Replacements in an antibody Fv against ribonuclease VapC

An arginine in a loop of the bacterial ribonuclease VapC was the most distinctive residue of the target site, met in the starting antibody Fv by both acidic side chains and backbone. Beside it lay a helical surface that mixed charged residues with leucines and alanines.

Target sequence: MRVFIDTNLWAYRLDRREPDKSEFVGNWLRELALENEIVISTQVLIELRSVLTRKLKPALSWHDTRAALEALAEFEVVPANTSLVLDAHELSRARKLSWFDALIVEAAIRSGCERLYSEDLGHEQMIEELKVENPFISAE

Starting Fv: VH: QVQLVQSGAEVKKPGASVKVSCKAFGYTFTNTDSHWVRQAPGQGLEWVGWIDLEDGKTNYAQKFQGRVTMTRDTSISTAYMELSRLRSDDTAVYYCARGDETKPFDGIMDYWGQGTMVTVSS VL: DIQMTQSPSSVSASVGDRVTIACRASQSILFELNWYQQRPGKAPQLLIYAVKVLDSGVPSRFSGSGSGTDFTLTINSLQPEDFATYYCQQSLVHPYTFGGGTKLEIK

Predicted starting complex, target first:
Amino acid sequence: MRVFIDTNLWAYRLDRREPDKSEFVGNWLRELALENEIVISTQVLIELRSVLTRKLKPALSWHDTRAALEALAEFEVVPANTSLVLDAHELSRARKLSWFDALIVEAAIRSGCERLYSEDLGHEQMIEELKVENPFISAE
Amino acid sequence: QVQLVQSGAEVKKPGASVKVSCKAFGYTFTNTDSHWVRQAPGQGLEWVGWIDLEDGKTNYAQKFQGRVTMTRDTSISTAYMELSRLRSDDTAVYYCARGDETKPFDGIMDYWGQGTMVTVSS
Amino acid sequence: DIQMTQSPSSVSASVGDRVTIACRASQSILFELNWYQQRPGKAPQLLIYAVKVLDSGVPSRFSGSGSGTDFTLTINSLQPEDFATYYCQQSLVHPYTFGGGTKLEIK
Repeated sequence: MRVFIDTNLWAYRLDRREPDKSEFVGNWLRELALENEIVISTQVLIELRSVLTRKLKPALSWHDTRAALEALAEFEVVPANTSLVLDAHELSRARKLSWFDALIVEAAIRSGCERLYSEDLGHEQMIEELKVENPFISAE
Repeated sequence: QVQLVQSGAEVKKPGASVKVSCKAFGYTFTNTDSHWVRQAPGQGLEWVGWIDLEDGKTNYAQKFQGRVTMTRDTSISTAYMELSRLRSDDTAVYYCARGDETKPFDGIMDYWGQGTMVTVSS
Repeated sequence: DIQMTQSPSSVSASVGDRVTIACRASQSILFELNWYQQRPGKAPQLLIYAVKVLDSGVPSRFSGSGSGTDFTLTINSLQPEDFATYYCQQSLVHPYTFGGGTKLEIK
């Protein structure tokens, strides 16, 4: 099936100060990739860049940040375009989502994902045909 | 200058134990991990396990579980690997390698010791 | 365990040649693929991490590419000092595993 992975899960994989969550995400990504197609968006890349350079301690270097973004860009990436922005604008009102969350959710919906993995959105929430799931809660 | 210096070569009999040391120079020891990797003569590389040098947490490859113990002494910036119940097929060069926290993920081994030859023969 | 398969097991090439070395994982390792160089009688040295990031001091004639299960190390304009064995290694999950190595021999 097609699955969308939100920014913070990628960030945990690269967060040396959260070794238990990083290890969990590594194992989880391995299992997920066996049976699923992984999808992200330009919004995920934009937010990840901000997290890696501003929130992580220590922050990733310029070279390591570039490597991480290039590596994630090898997945299917839903590009930002006018249509996505306008649909996310409507979705944010209809579902009372923050703007960046609406952009993520809209990218997941239009790419045909059945699951959106996120720590911050409501676990087991349904948005249209998209099921939101927190992998840290779903573990076993 | 980052450097890892290992203890000298060892010759052991089957059933014995060996303890290899790896002393670190030129960096903050507790900000890193120590990996241990072995190489049998004419063969490739095999990961043995890992120790977090700050808190002492370990992870061993299943093949070595129950026979390997990794420890550290932070006061002298030294990591140790002890392998017990030695067999002839444990004959290898044993390397320590640094996992630096500035790298984007675990398992990137950026500096290696010179290696310690362990020979197990009757 | 994730098996890492390298090909070829050995290659002979001349100074100035372009050489490629393949590495395949038995399942996806995303981008957590590293390359090491081991010169005869020496410890391995980190060459490339995260598929394509050159470690400090590594010449730009080395490059890495790939994603998922299929990865390539390329050496442009082979030099005499590049005579060595090259190993790929995955670091997504424990146990970390290495490819079987590719011995590069200079003609």

All structures and binding effects described here were computed predictions, and none was an experimental finding. Numbering ran sequentially along each chain, not by an antibody scheme.

That arginine, target Arg16, began in salt bridges with heavy Asp33 and Asp106, while the light chain lay mainly across the helices. Each mutant was made from the running best, and its replacements were carried forward only if predicted binding improved.

1. Against the target, heavy Ser34 to Met with heavy Pro104 to Val made for a worse predicted binder. Ser34, in CDR-H1, had made no lasting contact, whereas Pro104, in CDR-H3, had rested against target Asp64. The mutant could not be placed reliably. Losing the proline may have relaxed the loop, or methionine may have crowded its neighbours, but the effects were not separated.

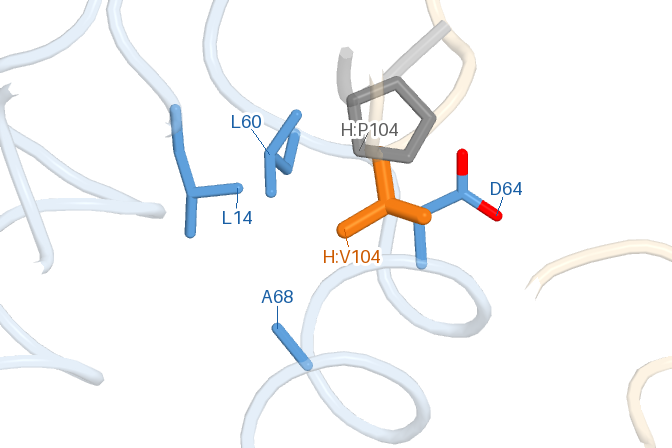
Heavy Pro104 to Val, with the old side chain gray, the new one orange, and target Leu14, Leu60, Asp64 and Ala68 blue. Throughout, dashed lines are the polar contacts of just the one model drawn; the discussion ignores those that don't recur across predictions.

2. It seemed that light Tyr49 to Phe left predicted affinity lower. This framework tyrosine had both leaned on target Asp64 and hydrogen-bonded to it. Although the mutant's position was uncertain, phenylalanine lacks only the hydroxyl, which pointed to the hydrogen bond as the important loss.

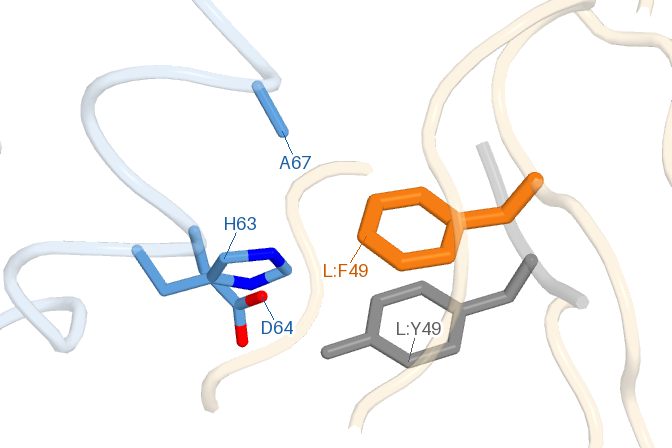
Light Tyr49 to Phe, beside target His63, Asp64 and Ala67.

3. With light Val93 to Thr, the running best was expected to remain the better binder. The CDR-L3 valine had lain against target Asn27 and Arg30. No dependable structure emerged, but since threonine has nearly the same shape, the likely cost was a polar hydroxyl where a methyl had packed.

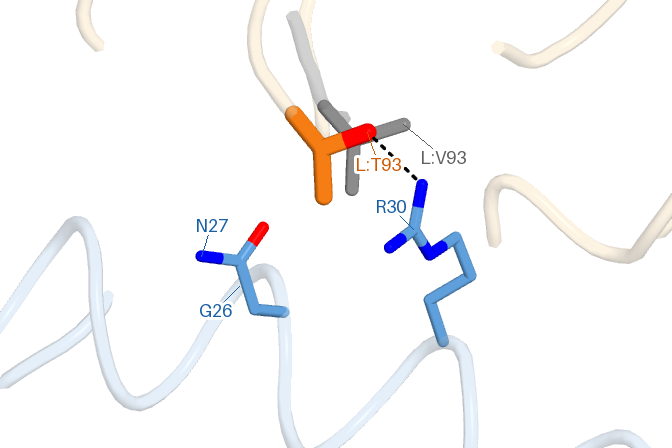
Light Val93 to Thr, with target Gly26, Asn27 and Arg30.

4. The Fv was altered by light Phe31 to Val, and its modelled grip loosened. The CDR-L1 ring had covered a hydrophobic patch of target Leu14, Ala71 and Leu72. Valine was probably too short to do the same, though its contacts could not be established.

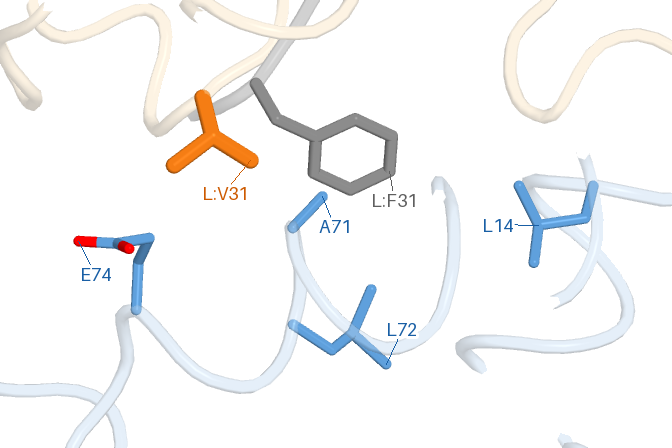
Light Phe31 to Val, near target Leu14, Ala71, Leu72 and Glu74.

5. As for heavy Phe105 to Trp, the mutant was predicted to bind more loosely. This CDR-H3 phenylalanine had only grazed target Leu14 and Arg16, and the new complex was poorly defined, so the contacts explained little. The larger indole may simply not have fitted.

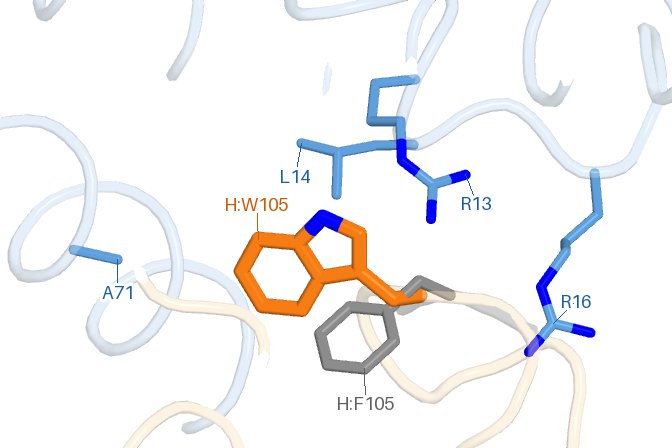
Heavy Phe105 to Trp, among target Arg13, Leu14, Arg16 and Ala71.

6. Light Leu92 to Asp made for a poorer binder in the prediction. The CDR-L3 leucine had packed against target Gly26 and Arg30, its backbone hydrogen-bonded to target Arg13. An acid might look attractive near arginines, but the mutant found no convincing arrangement, suggesting that nonpolar packing mattered more here than charge.

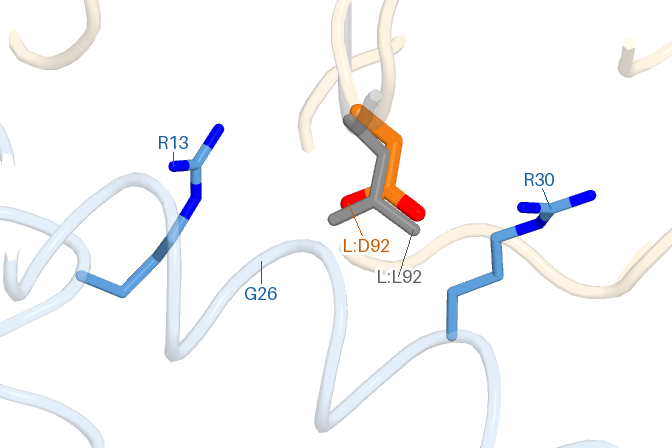
Light Leu92 to Asp, laid onto the earlier design's pose, with target Arg13, Gly26 and Arg30.

7. Light Glu32 to Asp appeared to leave computed affinity lower. The CDR-L1 glutamate had formed a salt bridge with target Arg13. Aspartate kept the charge but was a methylene shorter, so reach was the plausible problem, although the new geometry was too uncertain to show it.

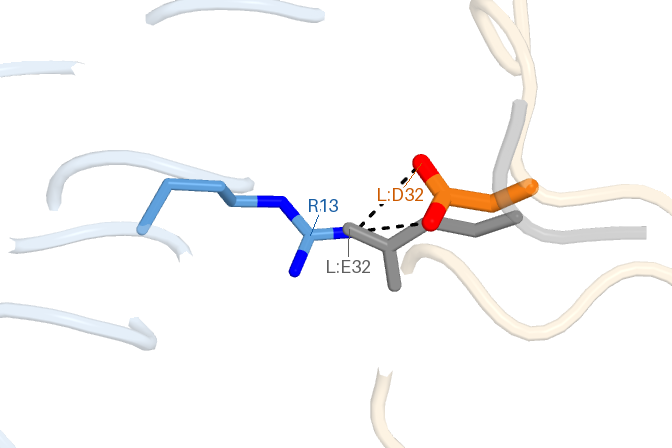
Light Glu32 to Asp, with target Arg13.

8. Once heavy Asp106 to Pro went in, the running best was outperformed in predicted binding, and the proline was kept. The salt bridge to target Arg16 gave way to packing against that arginine, and neighbouring heavy Phe105 settled onto target Leu14. Proline may have held CDR-H3 in a shape whose fit repaid the lost charge pair.

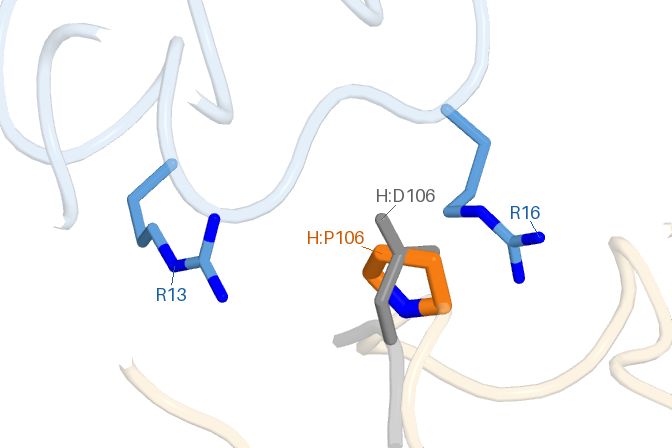
Heavy Asp106 to Pro, beside target Arg13 and Arg16.

9. The Fv received heavy Gly99 to Arg and light Tyr49 to Asp, and its predicted grip loosened greatly. Gly99 had just brushed target Arg16, and Tyr49 had bonded to target Asp64. The mutant had no trustworthy placement. Each replacement could have brought like charges together, and the tyrosine ring was gone too, so neither could be blamed alone.

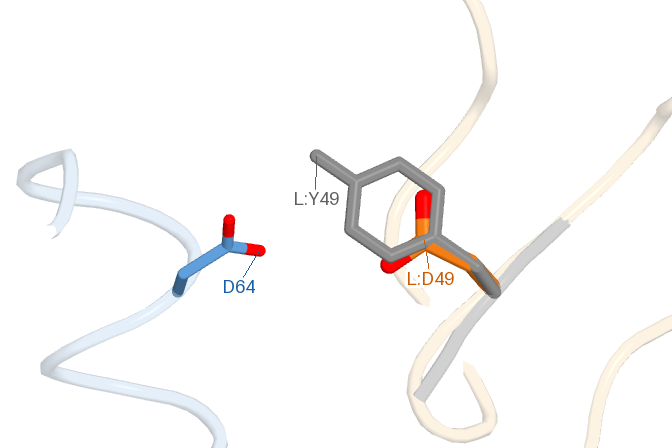
Light Tyr49 to Asp, with target Asp64.

10. As for light Tyr49 to Phe with light Lys52 to Asn, modelled binding was far looser. The pair removed the hydroxyl that bonded to target Asp64 and the CDR-L2 charge that paired with target Glu70, and the new contacts remained unclear. The loss exceeded that of Phe49 alone, hinting that the lysine contributed, though the earlier mutant had lacked heavy Pro106.

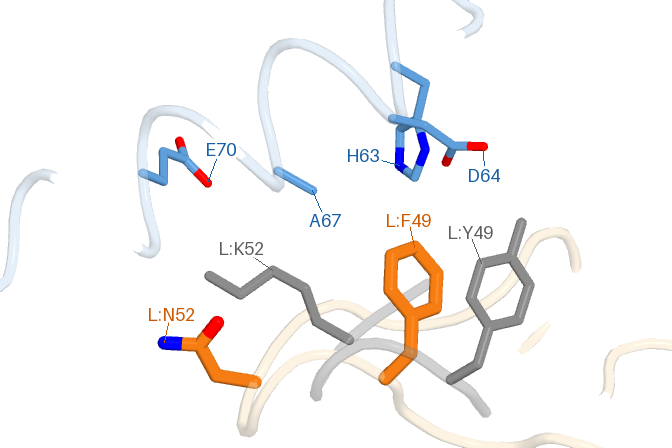
Light Tyr49 to Phe and light Lys52 to Asn, with target His63, Asp64, Ala67 and Glu70.

11. Heavy Glu101 to Tyr made for a better predicted binder and was carried forward. The CDR-H3 glutamate had scarcely reached target Arg16 and Pro58, whereas tyrosine lay against both and against target Arg17, as suits a broad aromatic ring. Heavy Asn31 gained a hydrogen bond and heavy Glu54 a salt bridge to target Arg17, and heavy Thr102 met target Pro58. These gains apparently outweighed light Gln27 slipping off target Leu34.

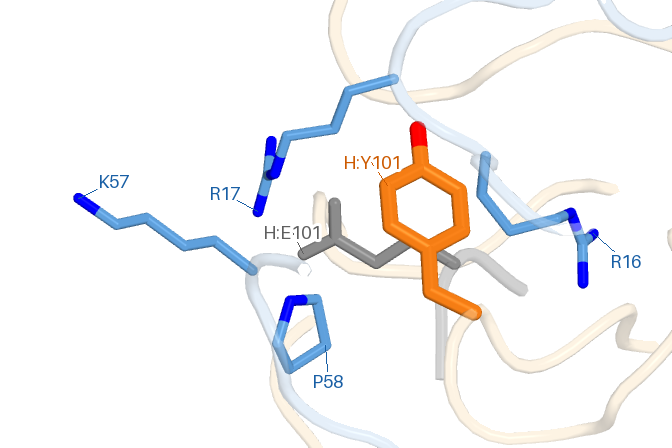
Heavy Glu101 to Tyr, among target Arg16, Arg17, Lys57 and Pro58.

12. It seemed that heavy Lys57 to Ser left predicted affinity much lower. The CDR-H2 lysine had packed against target Asp20 and formed a salt bridge with it, while serine, short and neutral, made no stable contact. A bridge from light Lys52 to target Glu74 also disappeared, so the damage may have spread across the interface.

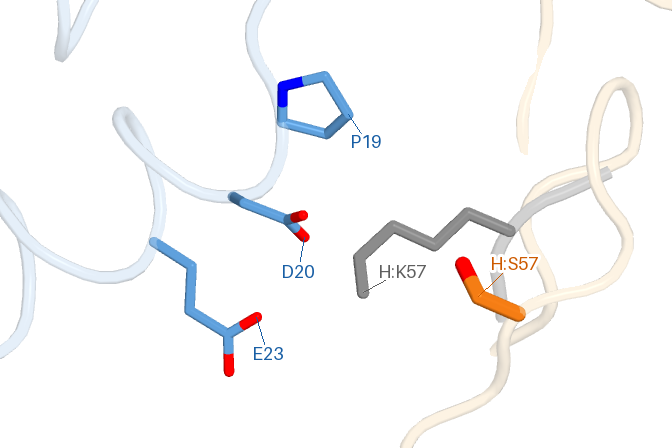
Heavy Lys57 to Ser, near target Pro19, Asp20 and Glu23.

13. With heavy Tyr101 to Asp, the running best was expected to remain by far the better binder. Aspartate only skimmed target Arg16, and the bonds from heavy Asn31 and Glu54 to target Arg17 were lost, along with that from heavy Asn59 to target Glu23. Contacts regained by light Gln27 and Lys52 did not compensate. Both acids had now fared worse than tyrosine, implying that this position needed a packing surface despite its basic surroundings.

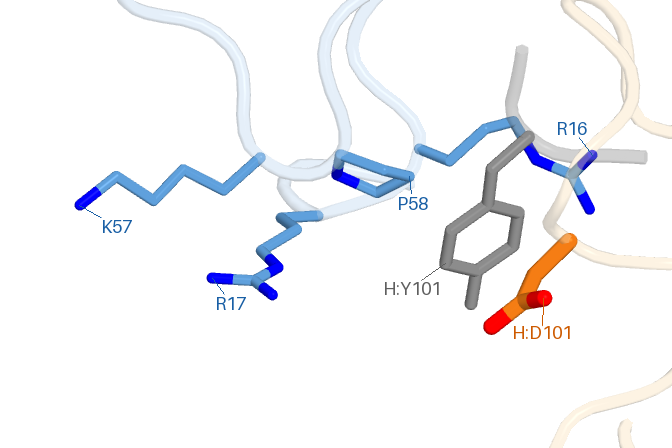
Heavy Tyr101 to Asp, among target Arg16, Arg17, Lys57 and Pro58.

14. The Fv was altered by light Ser91 to Glu, and its computed grip weakened. The backbone hydrogen bond to target Arg13 survived, with no salt bridge added, and light Gln27 even gained contacts with target Arg30 and Leu34. The contacts therefore did not explain the loss. Accommodating a larger, charged side chain may have been costly.

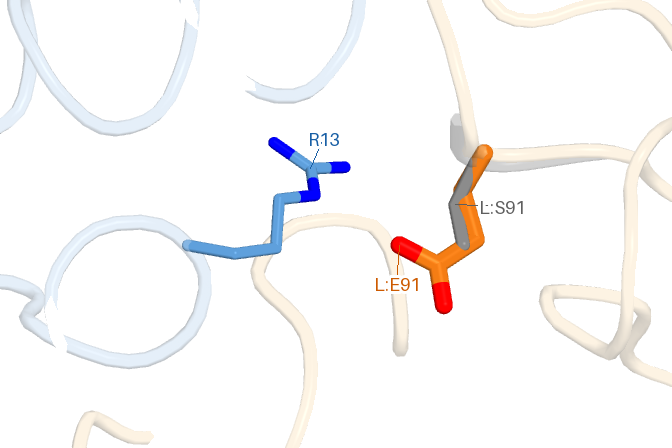
Light Ser91 to Glu, with target Arg13.

15. As for heavy Asp52 to His, the mutant was predicted to bind more tightly and became the running best. The CDR-H2 aspartate had sat at the fringe of target Arg16 and Pro19. Histidine hydrogen-bonded to that arginine's backbone and packed against the proline, while the heavy Thr30 backbone gained a bond to target Arg17. A polar ring seemed to suit both jobs.

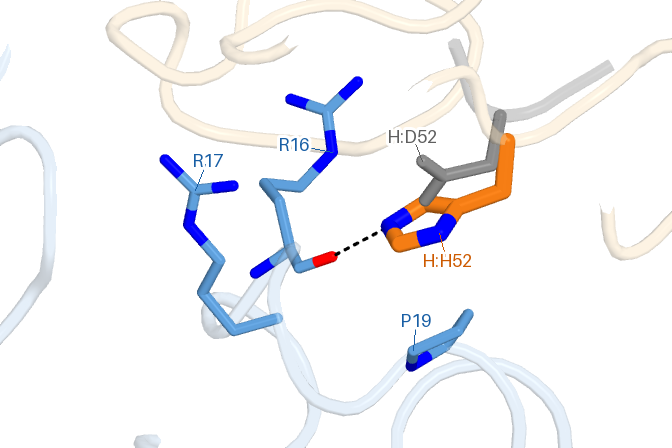
Heavy Asp52 to His, beside target Arg16, Arg17 and Pro19.

16. Light Val53 to Thr with light His94 to Phe made for a better predicted binder, and both were kept. Threonine retained valine's packing against target His63 and Ala67, and phenylalanine stayed against target Glu23 without histidine's hydrogen bond. Heavy Asn59 also released that glutamate, while heavy Lys57 gained a salt bridge to it and packing against target Pro19. At target Arg16, a backbone bond from heavy Tyr101 appeared as the heavy Asp33 bridge and heavy Asp100 backbone bond went. With such mixed exchanges, the cause was unclear and neither replacement could be credited alone.

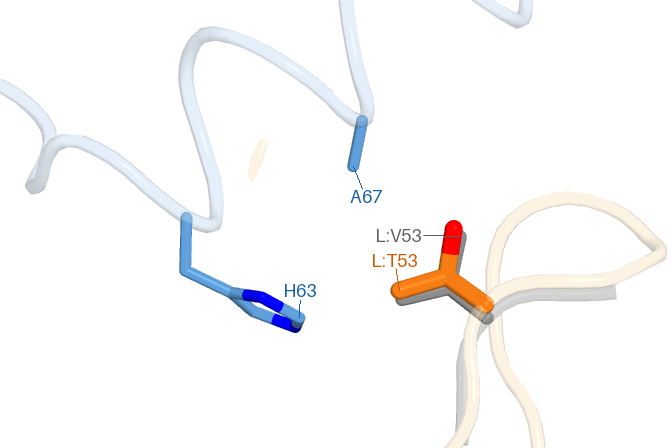
Light Val53 to Thr, with target His63 and Ala67.

The best design overall combined heavy Asp52 to His, Glu101 to Tyr and Asp106 to Pro with light Val53 to Thr and His94 to Phe. It was predicted to bind far better than the start, with a confidently modelled interface.

Final Fv: VH: QVQLVQSGAEVKKPGASVKVSCKAFGYTFTNTDSHWVRQAPGQGLEWVGWIHLEDGKTNYAQKFQGRVTMTRDTSISTAYMELSRLRSDDTAVYYCARGDYTKPFPGIMDYWGQGTMVTVSS VL: DIQMTQSPSSVSASVGDRVTIACRASQSILFELNWYQQRPGKAPQLLIYAVKTLDSGVPSRFSGSGSGTDFTLTINSLQPEDFATYYCQQSLVFPYTFGGGTKLEIK

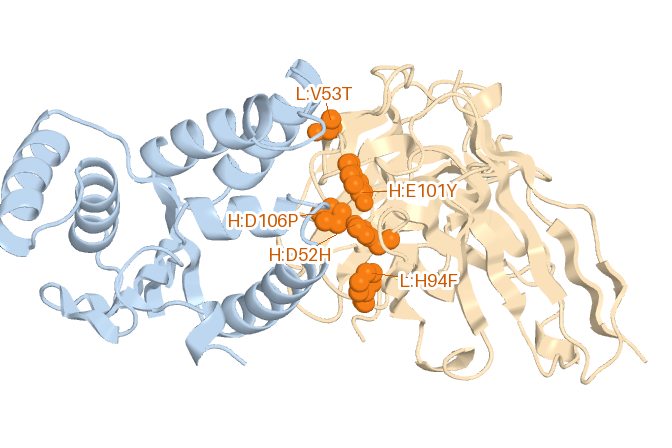
The whole final complex, with the target pale blue, the Fv pale orange and the side chains that differ from the start as orange spheres.

Around target Arg16, Arg17 and Pro19, the predictions favored rings over acids: histidine at heavy 52, tyrosine at heavy 101 and proline at heavy 106. They favored long charged side chains where a partner lay within reach, namely heavy Lys57 for target Asp20 and Glu23, light Glu32 for target Arg13, and possibly light Lys52 for target Glu70 or Glu74. On the helices they preferred phenylalanine at light 31 and heavy 105 over target Ala71 and Leu72, nonpolar light Leu92 and Val93 against target Arg30, and the hydroxyl of light Tyr49 at target Asp64. They disfavored shortening salt-bridging side chains, shrinking or adding polarity to those nonpolar light-chain contacts, enlarging heavy Phe105, and introducing an acid merely because a target arginine was near.